The target was an addiction module toxin of the RelE/StbE family from Desulfovibrio.

Target sequence: MNLIWSPQSLEDRKQIYAFIFEHDNQAADALDDLFDNQANRLLTFSEMGKPGRIKGTRELVVHKHYLLVYTCSPGAIRVVTVLHTSRQYPA

Starting antibody Fv, numbered sequentially along each chain: VH: EVQLQQSGPELVKPGASVKISCKASGYDFYRDVMHWVKQSHGKSLEWVGYTLLKYDLIGYNQKFKSKATLTLDNSSRTAYMELRSLTSEDSAVYYCVRWVQSAGENYAAYWGQGTTLTVSS VL: DIKMTQSPSSMYASLGERVTITCKASQGISNKLSWFQQKPGKSPKTLIYRASTLHDGVPSRFSGSGSGQDYSLTISSLEYEDMGIYYCLQNLQFPYTFGAGTKLELK

Co-folded model of the target and the binder:
């Protein structure tokens, strides 16, 4: 089973990282590592997120202010986006 | 062990550009931040900006944003600073600095040997 | 920008003397403060980071202290090799900013 980060989710991680890095680069690294570690848990516990707001997706809260939106398919977990929990979704 | 090796001294005329290189070895080039620092004669040190290979981040001190261009080359593990439209005020020693970024740490771990730039008419 | 005010700008001291150099930030910097030593003709070297943590290979006669806006570097017993210029730096926020330096000379 493979973990796949969509182009959008990689851009989300970059933008979150860049936003935090300018005033706390240790916190930026810790959060980015947390995204990776929590997404890898989905390879074992694919349904640990709740059913998502968009049909066919699931949502895993990984931090006080961030969640992963992902899909499950045969042989793959795909993270489609990383959201701030206060952000409007879908836009 | 030498972790940062900078290019040699430069003597240039006003209006020219120069590209200073800083070759890295012996540490995690991907996660550690590369900073650049200017040391002018008779003045304190000034922070120019940084590059980080992770996510290709670049940041500038606003004072240097129109003067300097910072880049990285992963294949050669080399950081570059290009200074353009040179004037006598750009005459200085320029340092690259490896900045350790790890859980719980944020500090300047190693300074390059410096590159002396002289801009003379 | 956070201004770093370093004092004294220069000083003379004798071998074996206790030396203290100070650095004041224009705002609290939460111990995000480093000290560097620059010997003539050489690049700077890190002595202390996070206000009081000795960098690897730095002699134990060097120590750092302080909090908030006010920080100090102390050399408990001055040695000949300690001659040079000392700088502080805040790394709380960009742009990172340095003190103007303290030149330490032997009597």
């Amino acid at each position: 089973m493979n973990l796949i980060w969509s182009p959008q989710s990689l851009e989300d991680r970059k933008q979150i990282y860049a936003f935090i890095f300018e005033h706390d680069n240790q916190a930026a690294d810790a959060l980015d590592d947390l995204f990776d570690n929590q997404a890898n848990r989905l390879l074992t516990f694919s349904e640990m997120g709740k059913p998502g707001r968009i049909k066919g997706t699931r949502e895993l809260v990984v931090h006080k202010h961030y969640l992963l939106v992902y899909t499950c398919s045969p042989g793959a977990i795909r993270v489609v986006t990383v959201l701030h929990t206060s952000r409007q979704y879908p836009a | 062990e030498v972790q940062l090796q900078q290019s040699g001294p430069e003597l240039v005329k006003p209006g020219a550009s120069v590209k200073i290189s800083c070759k890295a070895s012996g540490y995690d080039f991907y996660r550690d931040v590369m900073h650049w620092v200017k040391q002018s004669h008779g003045k304190s040190l000034e922070w120019v900006g940084y590059t980080l290979l992770k996510y290709d981040l670049i940041g500038y001190n606003q004072k240097f944003k129109s003067k300097a261009t910072l880049t990285l080359d992963n294949s050669s593990r080399t950081a570059y600073m290009e200074l353009r439209s040179l004037t006598s005020e750009d005459s200085a020693v320029y340092y690259c600095v490896r900045w350790v970024q790890s859980a719980g740490e944020n500090y300047a771990a190693y300074w390059g040997q410096g590159t002396t730039l002289t801009v003379s008419s | 920008d956070i201004k770093m005010t370093q004092s004294p700008s220069s000083m003379y001291a004798s071998l074996g003397e206790r030396v203290t150099i100070t650095c004041k930030a224009s705002q609290g910097i939460s111990n995000k403060l480093s000290w560097f030593q620059q010997k003539p003709g050489k690049s700077p070297k890190t002595l202390i980071y996070r206000a009081s943590t000795l960098h690897d290979g730095v002699p134990s006669r060097f120590s750092g202290s302080g909090s908030g806006q006010d920080y100090s570097l102390t050399i408990s017993s001055l040695e000949y090799e300690d001659m040079g210029i000392y700088y502080c730096l805040q790394n709380l926020q960009f742009p990172y900013t340095f003190g103007a330096g303290t030149k330490l000379e032997l009597k």

All structures and outcomes described here were predicted by computation, and none was measured in the laboratory.

## Step 1: heavy L57F

Heavy Leu57, in CDR-H2, lay against Lys14, Tyr17 and Ala18 on a target helix. With phenylalanine in its place, predicted binding was far weaker than for the starting design, which remained the incumbent. The variant could not be placed on the target with confidence, so its contacts were unknown. A rigid ring may have been too bulky for the space that leucine filled.

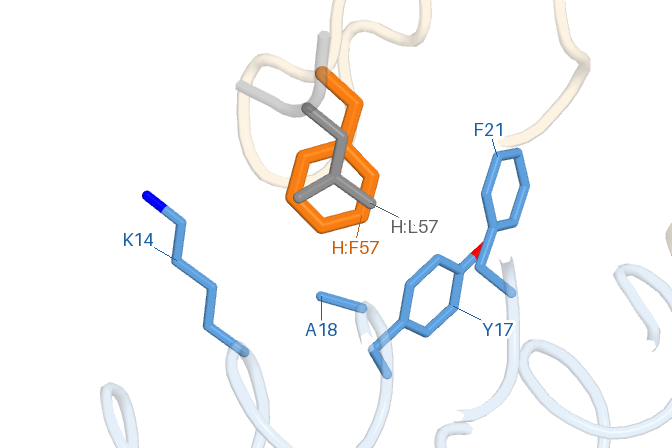
Heavy L57F near target Lys14, Tyr17, Ala18 and Phe21, with the old side chain gray, the new one orange and target residues blue. The close-ups each come from a single predicted structure, whose polar contacts are dashed; the description keeps to bonds found in a majority of the models.

## Step 2: heavy K54V

Heavy Lys54, in the same loop, rested on target Tyr17 and formed salt bridges with Asp29 and Asp32. The valine variant was far inferior by the score and was dropped. It too lacked a reliable pose. Valine is short and uncharged, so losing the pairing with the acidic patch was a plausible cause.

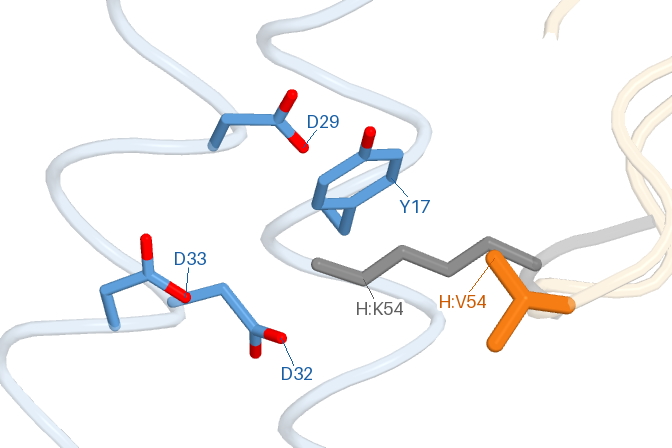
Heavy K54V laid onto the earlier pose, with target Tyr17, Asp29, Asp32 and Asp33.

## Step 3: heavy Y55K and light F94L

Heavy Tyr55 hydrogen-bonded to target Arg13 and Asp32 and packed against both, as well as Lys14 and Tyr17. Light Phe94, in CDR-L3, touched target Phe21 and Glu22. Together the mutations weakened predicted binding, and the incumbent stood.

Light Leu94 kept both neighbors and added a backbone hydrogen bond to Glu22. Heavy Lys55 paired with Asp32 but brought a positive charge close to Arg13, while heavy Lys54 lost its hold on Asp32 and Tyr17. Repulsion and competition between the lysines may have outweighed gains such as a salt bridge from heavy Asp56 to target Lys14, though neither mutation was tested alone.

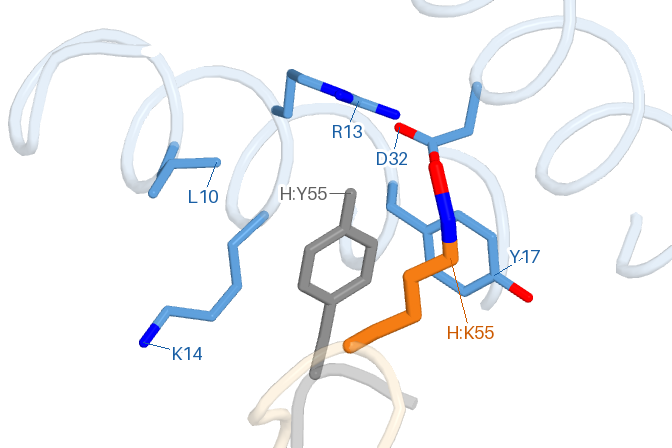
Heavy Y55K among target Leu10, Arg13, Lys14, Tyr17 and Asp32.

## Step 4: heavy Q101L

In CDR-H3, heavy Gln101 hydrogen-bonded to target Tyr17, Asp29 and the backbone of Asn25, and packed against Phe21, Asn25 and Asp29. Leucine left predicted binding essentially unchanged, so the incumbent was kept.

Leu101 gave up the hydrogen bonds but retained the packing and extended it to Gln26. Light Lys32 and Tyr96 gained hydrogen bonds to target Gln26 and Asn25, respectively. These gains perhaps balanced the losses.

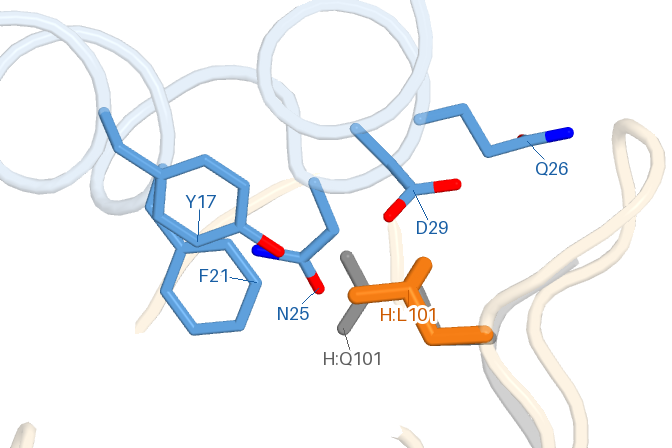
Heavy Q101L with target Tyr17, Phe21, Asn25, Gln26 and Asp29.

## Step 5: heavy Y55Q and light F94K

This step replaced heavy Tyr55, which spanned target Arg13, Lys14, Tyr17 and Asp32, and light Phe94, which lay on Phe21 and Glu22. By the score, the pair was far inferior and was discarded. No dependable pose emerged. Exchanging broad aromatic rings for flexible polar chains probably cost packing, but the share of each mutation was unknown.

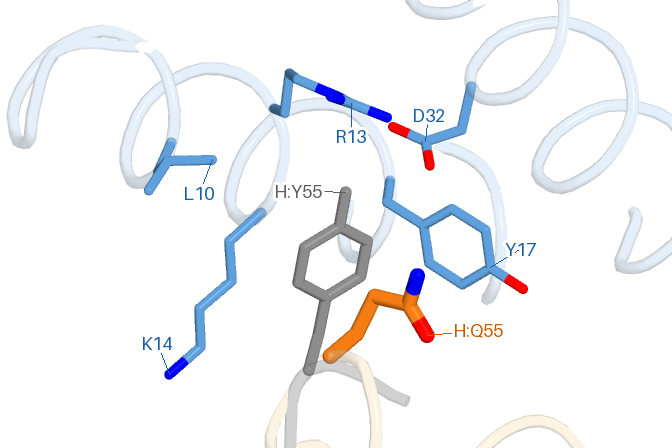
Heavy Y55Q with target Leu10, Arg13, Lys14, Tyr17 and Asp32.

## Step 6: heavy Y50H

Heavy Tyr50, in CDR-H2, packed against target Phe21. Histidine there gave weaker predicted binding and was not adopted. The smaller ring still touched Phe21. Elsewhere, light Tyr96 gained a hydrogen bond to target Asn25, and heavy Lys54 came off Tyr17. These modest changes did not clearly explain the decline.

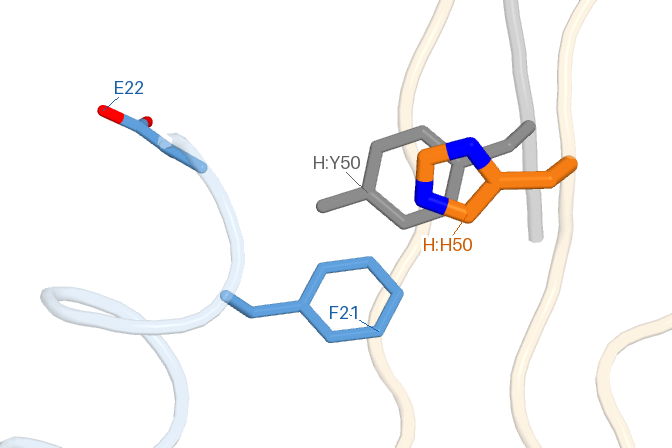
Heavy Y50H beside target Phe21 and Glu22.

## Step 7: heavy V33F and heavy G104V

Heavy Val33, in CDR-H1, sat against target Phe21, while heavy Gly104, in CDR-H3, only grazed Gln26. The double mutant was about level with the incumbent by the score and did not replace it.

Phe33 reached Tyr17 as well as Phe21, and Val104 remained marginal. Heavy Ala103 gained contacts with target Gln26 and Asp29, but heavy Lys54 lost Tyr17 and Asp29 and approached the like-charged Arg13. The added packing seemed to be offset by disturbance nearby.

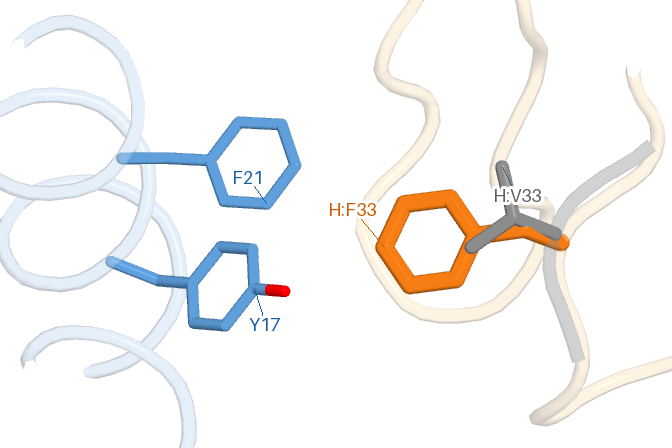
Heavy V33F with target Tyr17 and Phe21, the old binder laid onto the new pose.

## Step 8: heavy L57V and heavy E105S

Heavy Leu57 covered target Lys14, Tyr17 and Ala18, whereas heavy Glu105, in CDR-H3, merely brushed Gln26. Predicted binding was weaker after these mutations, and both were set aside.

Val57 reached only Ala18, and Ser105 made no lasting contact. Together with step 1, this suggested that position 57 suited a side chain of leucine's size and shape, although an effect of E105S could not be excluded.

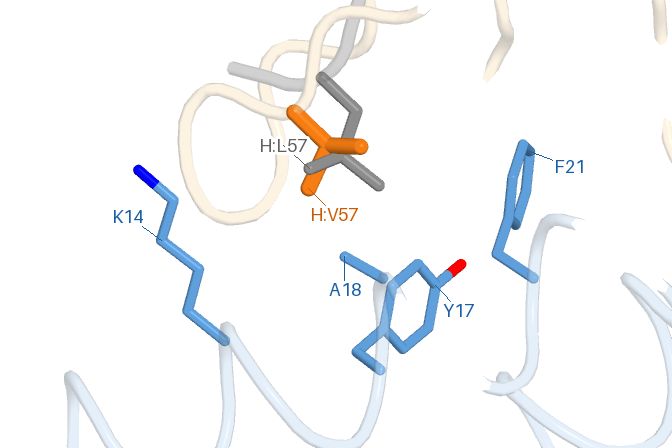
Heavy L57V with target Lys14, Tyr17, Ala18 and Phe21.

## Step 9: heavy Y50K

Heavy Tyr50, whose ring rested on target Phe21, was changed to lysine. The variant was superior by the score and became the incumbent.

Lys50 still packed on Phe21, and it also hydrogen-bonded to that residue's backbone and to Asn25. Heavy Val33 gained contact with Asn25, and light Phe94 with His23 and Asn25, although heavy Tyr55 lost its hydrogen bond to Arg13. Lysine has a nonpolar stem and a tip that donates hydrogen bonds. Its length and flexibility probably let it reach polar partners that tyrosine and histidine had missed.

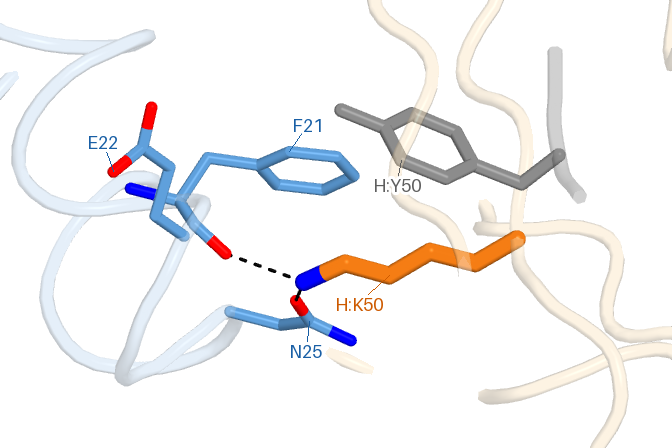
Heavy Y50K with target Phe21, Glu22 and Asn25.

## Step 10: heavy G59I

On the new incumbent, heavy Gly59 in CDR-H2 made only glancing contact with target Phe21. Isoleucine made predicted binding far weaker and was rejected.

Ile59 did pack against Phe21, but the whole pose shifted. Heavy Val33 lost target Phe21 and Asn25, and heavy Arg31 lost its salt bridge to Asp29. Heavy Lys54 found Asp36 but also neared Arg13. The branched side chain apparently made room for itself by displacing the binder, showing how a new contact can cost established ones.

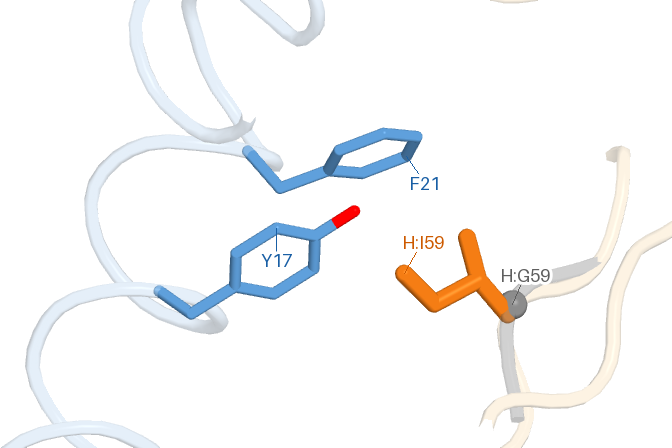
Heavy G59I with target Tyr17 and Phe21, the old binder laid onto the new pose.

## Step 11: heavy A103P

Heavy Ala103, in CDR-H3, had no consistent contact with the target. Proline made no real difference to predicted binding, and alanine stayed. Pro103 skimmed target Gln26, and heavy Ser102 gained a backbone hydrogen bond to it. The position was probably too peripheral to matter much.

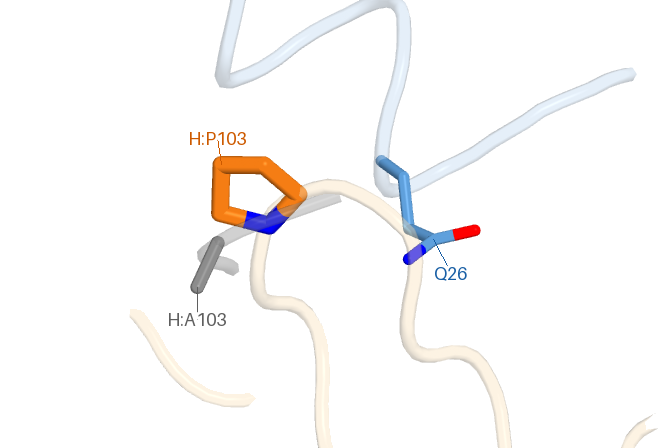
Heavy A103P near target Gln26, the old binder laid onto the new pose.

## Step 12: heavy W99F and heavy Q101L

Heavy Trp99, in CDR-H3, did not steadily touch the target. Heavy Gln101 by now hydrogen-bonded to target Tyr17 and packed on Asn25 and Asp29. With both mutations, predicted binding was stronger, and this design took over as the incumbent.

Phe99 likewise made no steady contact, and Leu101 kept the packing without the hydrogen bond. Heavy His35 gained a hydrogen bond to target Asn25, while heavy Lys54 lost Asp29 and moved near Arg13. The smaller ring at 99 may have let the binder settle around Asn25. However, Q101L had been neutral only in a design lacking Y50K, and W99F was never tested alone, so neither could take the credit.

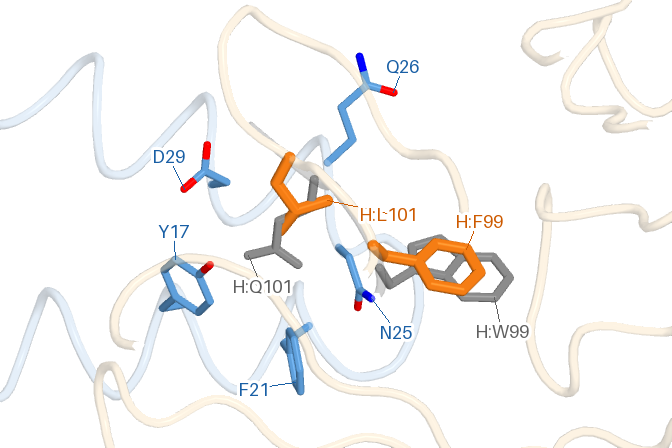
Heavy Q101L and W99F with target Tyr17, Phe21, Asn25, Gln26 and Asp29.

## Step 13: light F94W

Light Phe94 now lay against target Glu22, His23 and Asn25. Tryptophan proved far inferior by the score, leaving the incumbent in place. Trp94 touched only His23, and heavy Lys54 slipped off target Tyr17. The larger ring probably could not sit where phenylalanine had.

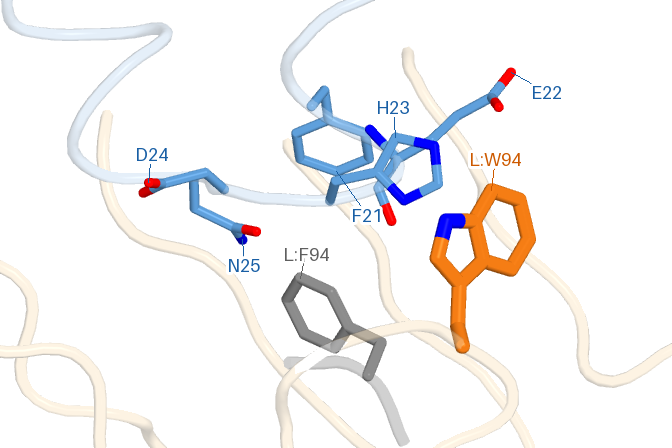
Light F94W beside target Phe21, Glu22, His23, Asp24 and Asn25.

## Step 14: heavy L52Y and heavy K54R

Heavy Leu52, in CDR-H2, packed on target Tyr17 and Phe21. Heavy Lys54 touched Tyr17 and formed a salt bridge with Asp32, close to Arg13. Predicted binding fell steeply with this pair, which was not kept. The pose was too uncertain to read. Arginine preserved the charge, but both replacements added bulk beside Tyr17, so crowding by either was possible.

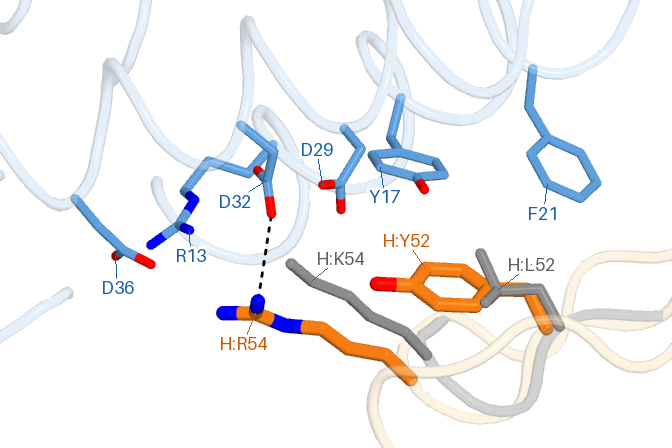
Heavy K54R and L52Y with target Arg13, Tyr17, Phe21, Asp29, Asp32 and Asp36.

## Step 15: heavy L101Y and light F94H

Heavy Leu101 rested on target Asn25 and Asp29, and light Phe94 on Glu22, His23 and Asn25. The resulting variant was far inferior by the score, and the incumbent held.

Tyr101 engaged Gln26 instead, through packing and a backbone hydrogen bond. His94 retained only Glu22, hydrogen-bonding to its backbone. Heavy His35 lost its hydrogen bond to Asn25, and heavy Lys50 its packing there. Although heavy Lys54 regained Asp29, the loosened grip on Asn25 was the likely cost, and it could not be assigned to either mutation.

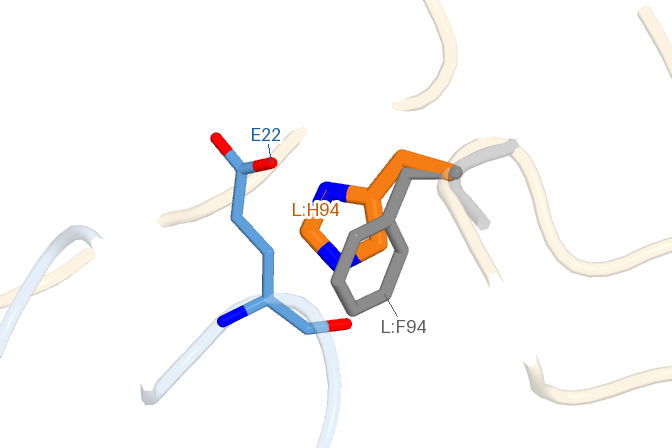
Light F94H with target Glu22, the old binder laid onto the new pose.

## The resulting design

The best design came from step 12 and carried heavy Y50K, W99F and Q101L. Its predicted binding was far stronger than that of the starting design, with moderate confidence in the modelled interface.

Final sequence: VH: EVQLQQSGPELVKPGASVKISCKASGYDFYRDVMHWVKQSHGKSLEWVGKTLLKYDLIGYNQKFKSKATLTLDNSSRTAYMELRSLTSEDSAVYYCVRFVLSAGENYAAYWGQGTTLTVSS VL: DIKMTQSPSSMYASLGERVTITCKASQGISNKLSWFQQKPGKSPKTLIYRASTLHDGVPSRFSGSGSGQDYSLTISSLEYEDMGIYYCLQNLQFPYTFGAGTKLELK

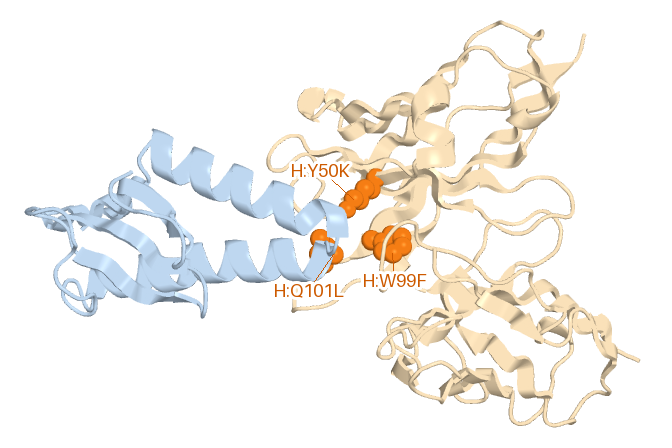
The final complex, with the target pale blue, the binder pale orange and side chains that differ from the start as orange spheres.

The predictions favored a binder that covered target Tyr17 and Phe21 with medium-sized nonpolar side chains, namely heavy Leu52 and Leu57, with heavy Val33 also on Phe21. They favored surrounding target Asn25 with hydrogen bonds from heavy Lys50 and His35 and packing from heavy Leu101 and light Phe94. Heavy Phe99 accompanied this arrangement without steadily touching the target. Positive charges at heavy Arg31 and Lys54 matched the target's Asp29, Asp32 and Asp33, while the neutral ring of heavy Tyr55 suited the site between Arg13 and Asp32.

The predictions argued against larger rings at heavy 57 or light 94, a bulky replacement for heavy Gly59, histidine at heavy 50 and valine at heavy 54. Less firmly, because the mutations came in pairs, they disfavored shortening heavy 57, replacing heavy Tyr55 with lysine or glutamine, and enlarging heavy 52, 54 or 101.